Der p 2 is a major group 2 allergen of the house dust mite Dermatophagoides pteronyssinus. The site considered here consisted mostly of loops, which presented prolines, aliphatic side chains, aspartates and exposed backbone to the binder, an antibody Fv.

Target sequence: DQVDVKDCANHEIKKVLVPGCHGSEPCIIHRGKPFQLEAVFEANQNTKTAKIEIKASIDGLEVDVPGIDPNACHYMKCPLVKGQQYDIKYTWNVPKIAPKSENVVVTVKVMGDDGVLACAIATHAKIRD

Starting Fv: VH: QVQLQESGPGLVKPSETLSLTCTVSGFSVSSIYWHWVRQAPGKGLEWLGVITYTGDTEYNTPFTSRLTISVDTSKNQFSLKLSSVTAADTAVYYCARWDSTSILHWGQGTLVTVSS VL: EIVLTQSPDFQSVTPKEKVTITCRASQSVGNNLHWYQQKPDQSPKLLIKHASSLESGIPSRFSGSGSGTDFTLTINSLEAEDAATYYCQQAQFTSLTFGQGTKLEIK

Backbone model:
């Protein structure tokens, strides 16, 4: 369902959907299980490429988020046309040994040929079993 | 620039414990996933296991009874111990960092020979 | 455990020919499949990342395709320096696995 995220660009993201999560409620990431998300955004540029950049903080410590394919064009039809809406669906296989935490902040930025395509900060995620 | 350097004895006697250390520079071992991989002469690449900065580990199934991977954040190092070695454990051992895009960044590798 | 099976195990090839190497995964690895080149006495060298993205500095004669369970590495117009062993590697899961390798030799 639709979840709340903070925008860190110019509101290109129209909605973010995570099965089993709602609004500002805790959104549980289960270790060793797939985590699915869908984002709808409006392209702010014509671009041949789209690169996903992820930063995460777990308990205040910046950490890598492994298992992410950064090429967004594998998950939507590139090139992108300015003004058109795109729907991207992604499944992350959460490592079995990911650190459990109630204090997770994830920043996702997507970069095109001419700069930032989209940016969101997720603050309601929890990493549990 | 992240650099990984394996170190340890190049020769280990059968039945003893193989012990290696990976020293990390240009990046903290507190970044999340550190792997060991090996390659016996003339053979393919074999994943051994992984450790996180919290000390959590996952080992390749054939090694679960003999393998210990550990991390020392104060020295920016992670280590491998493989007990009860035989000639089949002769290999080049690599340490590697698994980055946020799922790419391994390899050390140079160090040959460990198991021989009497 | 994800098993990666490469084909062929060995191929003797003529310069300038097109070479195709396949990698089949026992279950889906999405696009988290990488290709490495390894020459004797050297560390593995990354060629293709995420199934199809060419690593910086790798000649454009190398390309990759596929997703899910079936992947292909292609060398268009083989050069002598491409004689090496090639490995696929999945990174969908922390329990990484490698294909058994494909050795290419020059005729």
């Amino acid at each position: 369902d639709q979840v709340d995220v903070k925008d860190c660009a110019n509101h290109e993201i129209k909605k973010v959907l995570v099965p089993g999560c709602h609004g500002s409620e805790p959104c549980i990431i289960h270790r060793g299980k797939p985590f699915q998300l869908e984002a709808v955004f409006e392209a702010n540029q014509n671009t041949k490429t789209a690169k996903i950049e992820i930063k995460a903080s777990i308990d205040g410590l910046e950490v890598d988020v492994p298992g992410i394919d950064p090429n967004a064009c594998h998950y939507m039809k590139c090139p992108l046309v300015k003004g058109q809406q795109y729907d991207i669906k992604y499944t992350w296989n959460v490592p079995k040994i990911a650190p459990k935490s109630e204090n997770v902040v994830v920043t996702v930025k997507v970069m095109g040929d001419d700069g930032v395509l989209a940016c969101a900060i997720a603050t309601h995620a929890k990493i549990r079993d | 620039q992240v650099q990984l350097q394996e170190s340890g004895p190049g020769l280990v006697k059968p039945s003893e414990t193989l012990s290696l250390t990976c020293t990390v520079s240009g990046f903290s071992v507190s970044s999340i996933y550190w792997h060991w991989v090996r390659q016996a002469p003339g053979k393919g690449l074999e994943w051994l296991g992984v450790i996180t900065y919290t000390g959590d580990t996952e080992y390749n199934t054939p090694f679960t009874s003999r393998l210990t991977i550990s991390v020392d954040t104060s020295k920016n190092q992670f280590s491998l111990k493989l007990s009860s070695v035989t000639a089949a454990d002769t290999a080049v051992y690599y340490c590697a960092r698994w980055d946020s895009t799922s790419i391994l960044h390899w050390g140079q590798g160090t040959l460990v020979t198991v021989s009497s | 455990e994800i098993v990666l099976t490469q084909s062929p195990d060995f191929q003797s090839v003529t310069p300038k020919e097109k070479v195709t190497i396949t990698c089949r995964a026992s279950q889906s690895v999405g696009n988290n499949l990488h290709w490495y080149q390894q020459k004797p006495d050297q560390s593995p060298k990354l060629l293709i990342k995420h199934a199809s993205s060419l690593e910086s500095g790798i000649p454009s004669r190398f390309s990759g395709s596929g997703s899910g369970t079936d992947f292909t590495l292609t060398i268009n117009s083989l050069e002598a320096e491409d004689a090496a062993t090639y490995y696929c590697q999945q990174a969908q899961f922390t329990s990484l696995t490698f294909g058994q390798g494909t050795k290419l030799e020059i005729k």

Binder residues carry the prefix H: (heavy chain) or L: (light chain), and residues without a prefix belong to the target. Numbering is sequential along each chain and follows no antibody scheme. All complexes were modelled, so structures and binding outcomes alike were predictions, with nothing measured.

At the start, the heavy chain covered the nonpolar residues L61, V63, P66, P95, I97 and P99, and H:R97 formed a salt bridge with D64. The light chain met G67, D69, P70, H74, Y75, N93 and P95. Each candidate was made from and compared with the template, meaning the best design so far.

The first candidate combined H:V50Y in CDR-H2 with H:S102L in CDR-H3. Its predicted affinity was greatly diminished versus the template. H:V50 had rested against I97, and H:S102 had hydrogen-bonded to the backbone of G67. The candidate could not be placed reliably on the target, so there were no new contacts to interpret. Tyrosine may have been too bulky, and leucine had no hydroxyl to offer the backbone, but neither substitution could be blamed alone. Both were dropped.

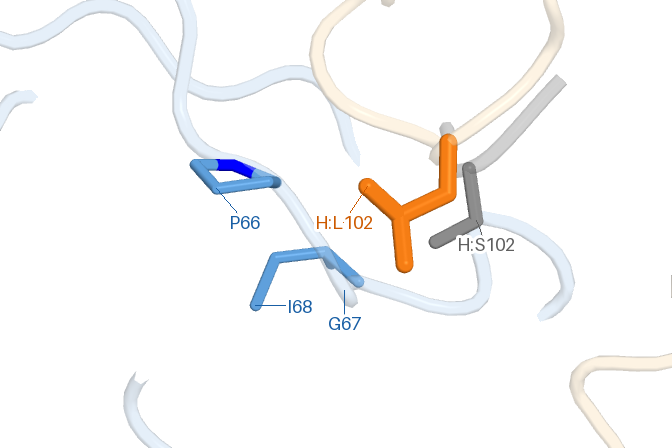
H:S102L is shown with P66, G67 and I68, with the old side chain gray, the new one orange and target residues blue, as in all the close-ups. Here and below, any dashes link polar atoms that lie close in one sampled model; only those that persist from model to model count as bonds in the text.

The next candidate paired H:T52I in CDR-H2 with L:S52D in CDR-L2. The outcome was a large gain in predicted binding. H:T52 had touched only I97, whereas isoleucine also reached P99, plausibly a better match for this nonpolar loop. L:D52 kept the serine's hydrogen bond to the helix residue H74 and also lay against it. Elsewhere, H:D56 gained a salt bridge with R31 and L:N31 a hydrogen bond to D69, while L:T94 lost contact with P95. The share of each substitution was unresolved, and both entered the template.

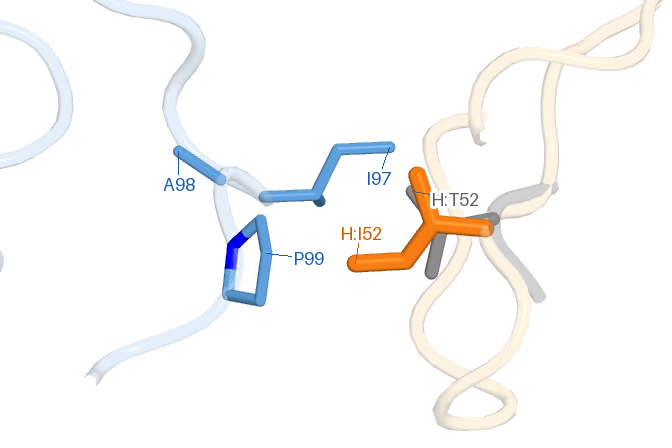
H:T52I is shown with I97, A98 and P99.

When it came to L:N32Y in CDR-L1 together with L:H50Y in CDR-L2, modelled binding got worse. L:Y32 kept the hydrogen bond to the G67 backbone, leaned on that residue and bonded to Y90. L:Y50 kept the histidine's contacts with D69 and P70 and added I68, including a backbone hydrogen bond. However, H:S102 lost its own bond to I68, and L:N31 lost contact with D69 and H74. The larger rings may have made their contacts at their neighbours' expense. The template was unchanged.

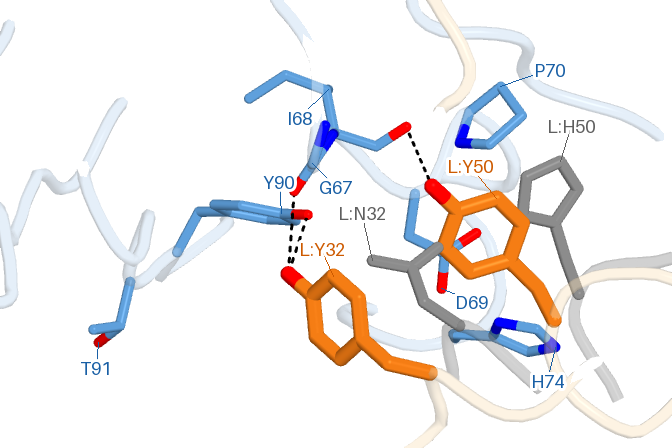
L:N32Y and L:H50Y are shown with G67 to P70, H74, Y90 and T91.

Taken alone, H:D56V in CDR-H2 was predicted to bind about as tightly as the template. Valine preserved the contact with I97 but gave up the salt bridge with R31. Meanwhile H:E58 formed a salt bridge with K96, and L:T94 returned to P95. Either these gains compensated, or the R31 pairing was worth little, as is common for salt bridges exposed to water. H:D56 stayed.

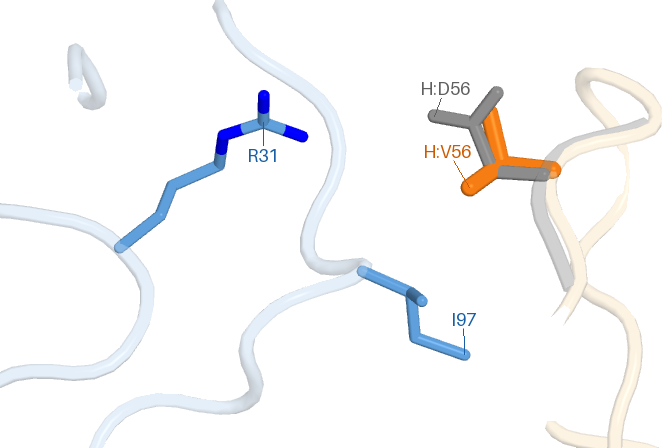
H:D56V is shown with R31 and I97.

The candidate carrying H:T54S and L:D52N, modelled against the target, showed a loss in affinity. In CDR-H2, H:T54 had only grazed P99, and serine, a methyl group smaller, made no lasting contact. Its neighbour H:Y53 also came away from P99. L:N52 still hydrogen-bonded to H74 but no longer lay against it, and L:N31 lost its bond to D69. Looser contact at either end of the site could have caused the loss, and neither substitution was kept.

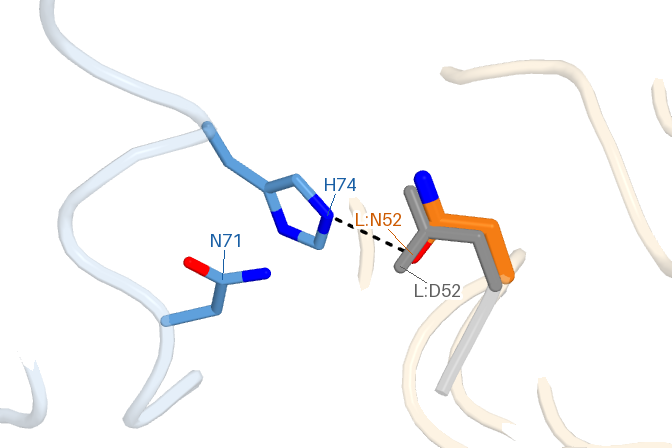
L:D52N is shown with N71 and H74.

With L:F93S in CDR-L3, predicted affinity diminished versus the template. The phenylalanine ring had lain against N93, on a target strand, whereas serine found no stable partner. L:Q92 and L:T94 picked up contacts with N93 and P95, respectively, but the hydrogen bonds from H:S102 to I68 and from L:N31 to D69 disappeared. Serine was probably too small to cover this surface and steady the nearby loops. L:F93 was retained.

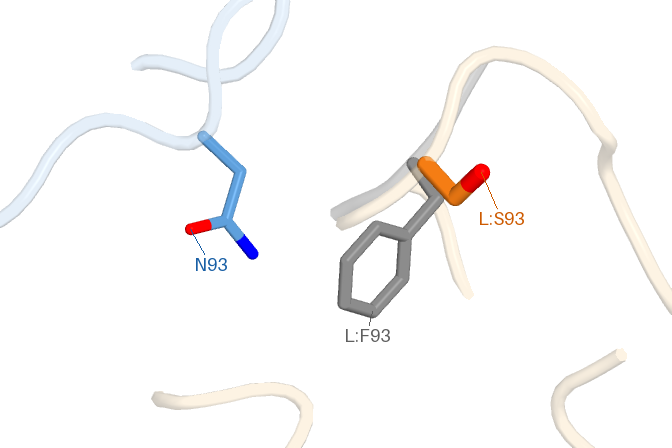
L:F93S is shown with N93 of the target.

The outcome of L:N31A in CDR-L1 was a slight gain in computed binding. Asparagine had hydrogen-bonded to D69 and Y75 while touching H74. Alanine kept only the H74 contact, and H:W98 gained one with G67. The contacts did not readily explain the gain, although hydrogen bonds can return less than it costs to strip water from their partners. L:A31 joined the template.

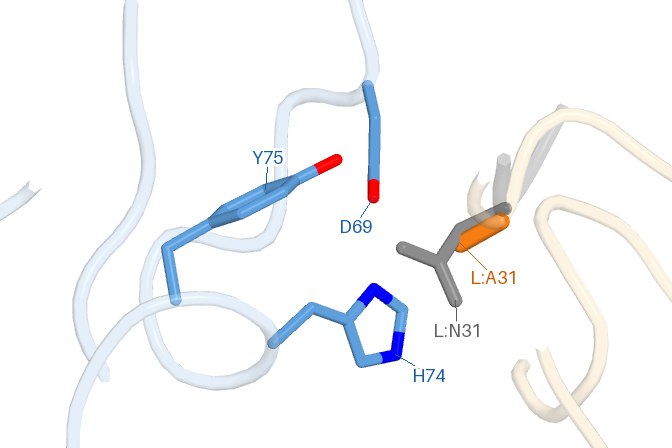
L:N31A is shown with D69, H74 and Y75.

As for H:W98L in CDR-H3, predicted binding stayed about where it was. Tryptophan had spanned P66 and G67, while leucine touched only P66. H:S102 also stopped resting on G67, but H:S30 bonded to the E62 backbone, and H:S31 and H:Y53 met V63. A smaller hydrophobic side chain therefore seemed adequate against the proline, perhaps helped by these adjustments. The template kept H:W98.

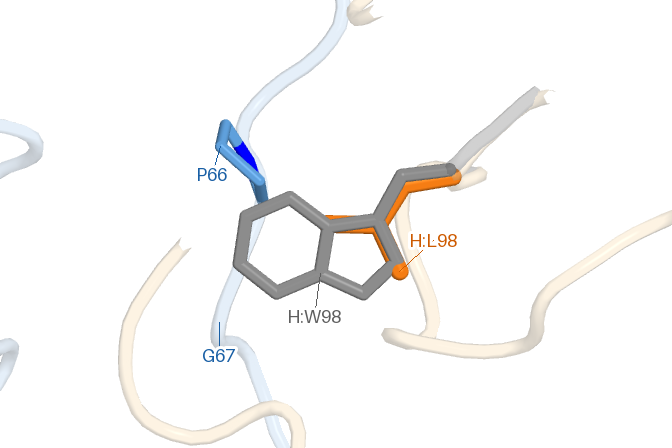
H:W98L is shown with P66 and G67.

On its own, H:I32S in CDR-H1 was expected to bind more tightly than the template. Isoleucine had made nonpolar contacts with V63 and P99. Serine instead sat against D64 and hydrogen-bonded to it, while H:S31 gained a bond to the E62 backbone and H:T54 settled on P99. A small hydroxyl side chain plausibly suited the carboxylate and let the neighbouring residues approach more closely. This candidate became the template.

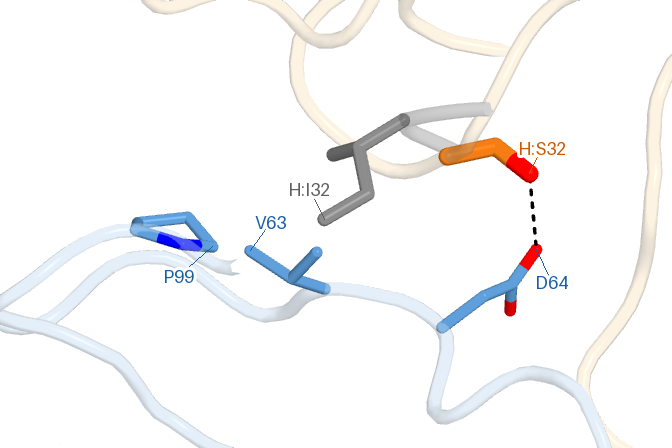
H:I32S is shown with V63, D64 and P99.

Candidate L:D52Y, modelled against the target, showed essentially no change in affinity. The aspartate's hydrogen bond to H74 gave way to a tyrosine lying against that residue, and L:Q92 lost its bond to N93. In this template, neither a negative charge nor a hydrogen bond appeared essential at L:52, possibly because aromatic contact could stand in for them. L:D52 remained.

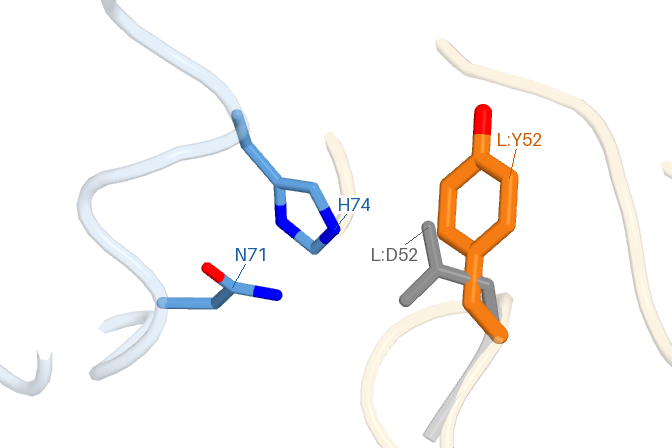
L:D52Y is shown with N71 and H74.

With L:N32G, the template's predicted affinity was retained. Removing the side chain eliminated its hydrogen bond to the G67 backbone and its contact with D69. H:W98 and H:S102 also ceased to press against G67, while H:S100 gained contact with D64 and L:T94 with P66. The asparagine apparently contributed little on balance, despite its polar contact. The substitution was not carried forward.

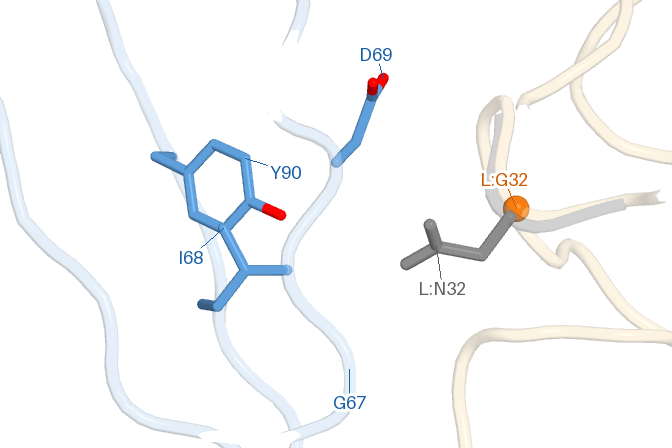
L:N32G is shown with G67, I68, D69 and Y90.

The outcome of H:S32P combined with H:W98R was a loss of predicted binding. Proline could not donate the serine's hydrogen bond and only brushed D64. Arginine kept the tryptophan's contact with P66 but not with G67. Although H:S31 gained a bond to D64, H:R97 lost its salt bridge there, and H:S100 lost its bonds to D64 and the V65 backbone. Disruption of this polar network was a likely cause, whether it came from proline's rigidity, a new positive charge beside H:R97, or both. The pair was dropped.

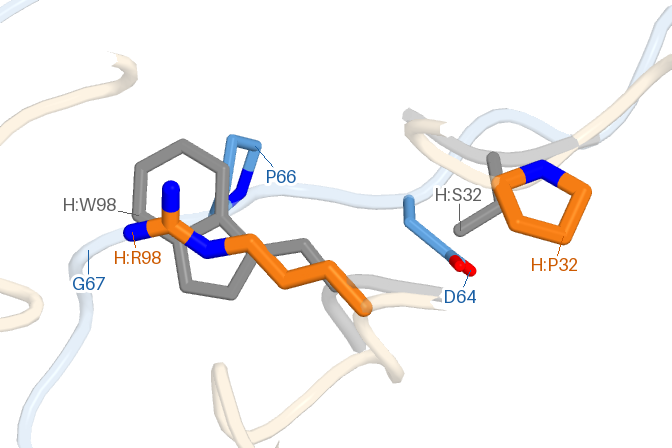
H:S32P and H:W98R are shown with D64, P66 and G67.

When it came to H:T54I, modelled binding held about level. Threonine had touched P99, and isoleucine extended this to I58 and L61. Other contacts appeared, including H:I52 with V63 and a backbone hydrogen bond between H:D56 and I97. However, H:S30 and H:Y53 left L61, and H:S32 fitted less closely against D64. The larger side chain seemed to redistribute contact without net benefit, and H:T54 stayed.

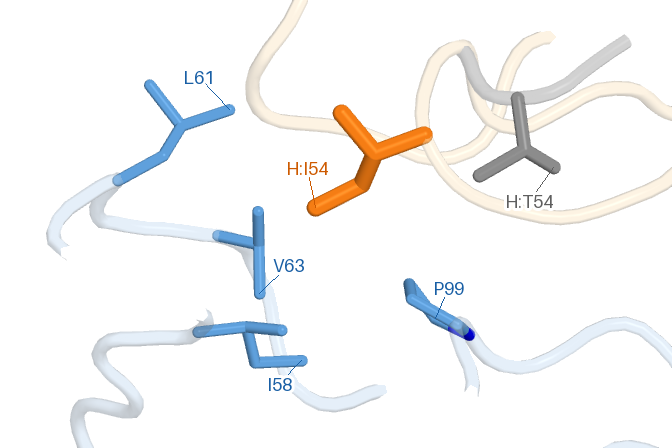
H:T54I is shown with I58, L61, V63 and P99.

Taken together, L:S53T in CDR-L2 and L:F93I gave a candidate predicted to bind about as tightly as the template. L:S53 had made no persistent contact, and threonine only just reached N71. Isoleucine took over the phenylalanine's contact with N93, although the interactions of L:N32 with D69, L:Q92 with N93 and L:T94 with P95 were lost. Set beside L:F93S, this suggested that L:93 needed nonpolar bulk more than an aromatic ring, though isoleucine was not tested alone. Neither substitution was adopted.

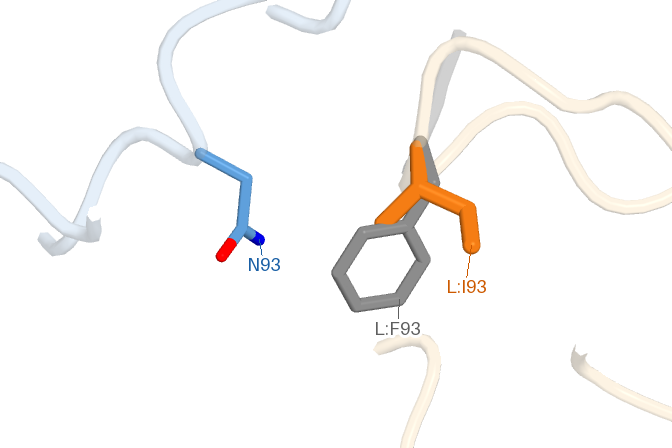
L:F93I is shown with N93 of the target.

The candidate with L:A31S in CDR-L1 and L:A91S in CDR-L3 showed no real change in computed affinity. L:S31 kept the alanine's contact with H74 and added a hydrogen bond to it. L:91 lay at the fringe of G67 with either side chain, and L:Q92 lost its bond to N93. The added hydroxyls apparently brought no net advantage, and both alanines stayed.

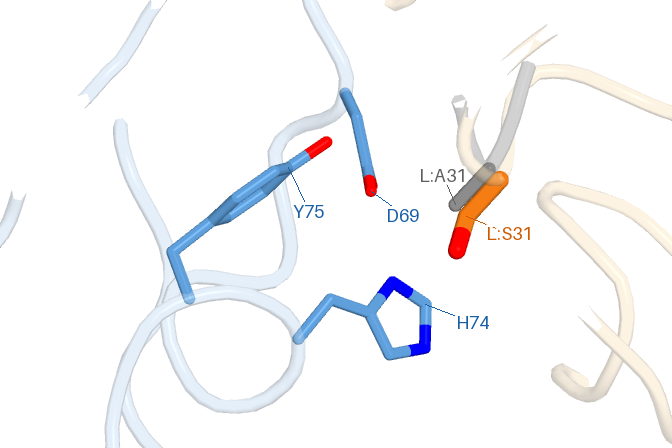
L:A31S is shown with D69, H74 and Y75.

The best design overall carried H:I32S, H:T52I, L:N31A and L:S52D, and it was predicted to bind far better than the starting Fv.

Final Fv: VH: QVQLQESGPGLVKPSETLSLTCTVSGFSVSSSYWHWVRQAPGKGLEWLGVIIYTGDTEYNTPFTSRLTISVDTSKNQFSLKLSSVTAADTAVYYCARWDSTSILHWGQGTLVTVSS VL: EIVLTQSPDFQSVTPKEKVTITCRASQSVGANLHWYQQKPDQSPKLLIKHADSLESGIPSRFSGSGSGTDFTLTINSLEAEDAATYYCQQAQFTSLTFGQGTKLEIK

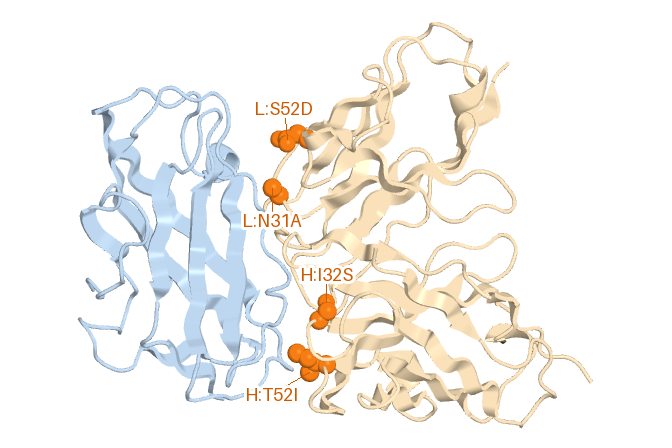
The whole final complex is shown with Der p 2 in pale blue, the Fv in pale orange and the side chains that differ from the start as orange spheres.

Against this site, the predictions favored nonpolar side chains over the prolines and I97, and hydrogen-bond donors along the loop from E62 to I68. In the nonpolar part, H:Y33 covered P66, P95 and I97, H:V50 and H:I52 met I97, and H:I52, H:Y53 and H:T54 surrounded P99. Tryptophan or leucine served at H:98, and threonine or isoleucine at H:54. The polar part centred on D64, which was held by H:S32, H:R97 and H:S100, with H:S102 bonding to the backbone of G67 and I68. The clearest gain from a single substitution came from serine in place of isoleucine at H:32.

On the light chain, the predictions favored a bulky hydrophobe at L:93 against N93 and, slightly, a small residue at L:31 beside H74. Aspartate and tyrosine served about equally at L:52. They disfavored serine at L:93 and several pairs whose members were never tested separately: larger residues at H:50 and H:102, tyrosines at L:32 and L:50, serine at H:54 with asparagine at L:52, and proline at H:32 with arginine at H:98. Extra contacts did not reliably improve predicted binding, and the favored designs kept the nonpolar surface covered while preserving the polar network around D64.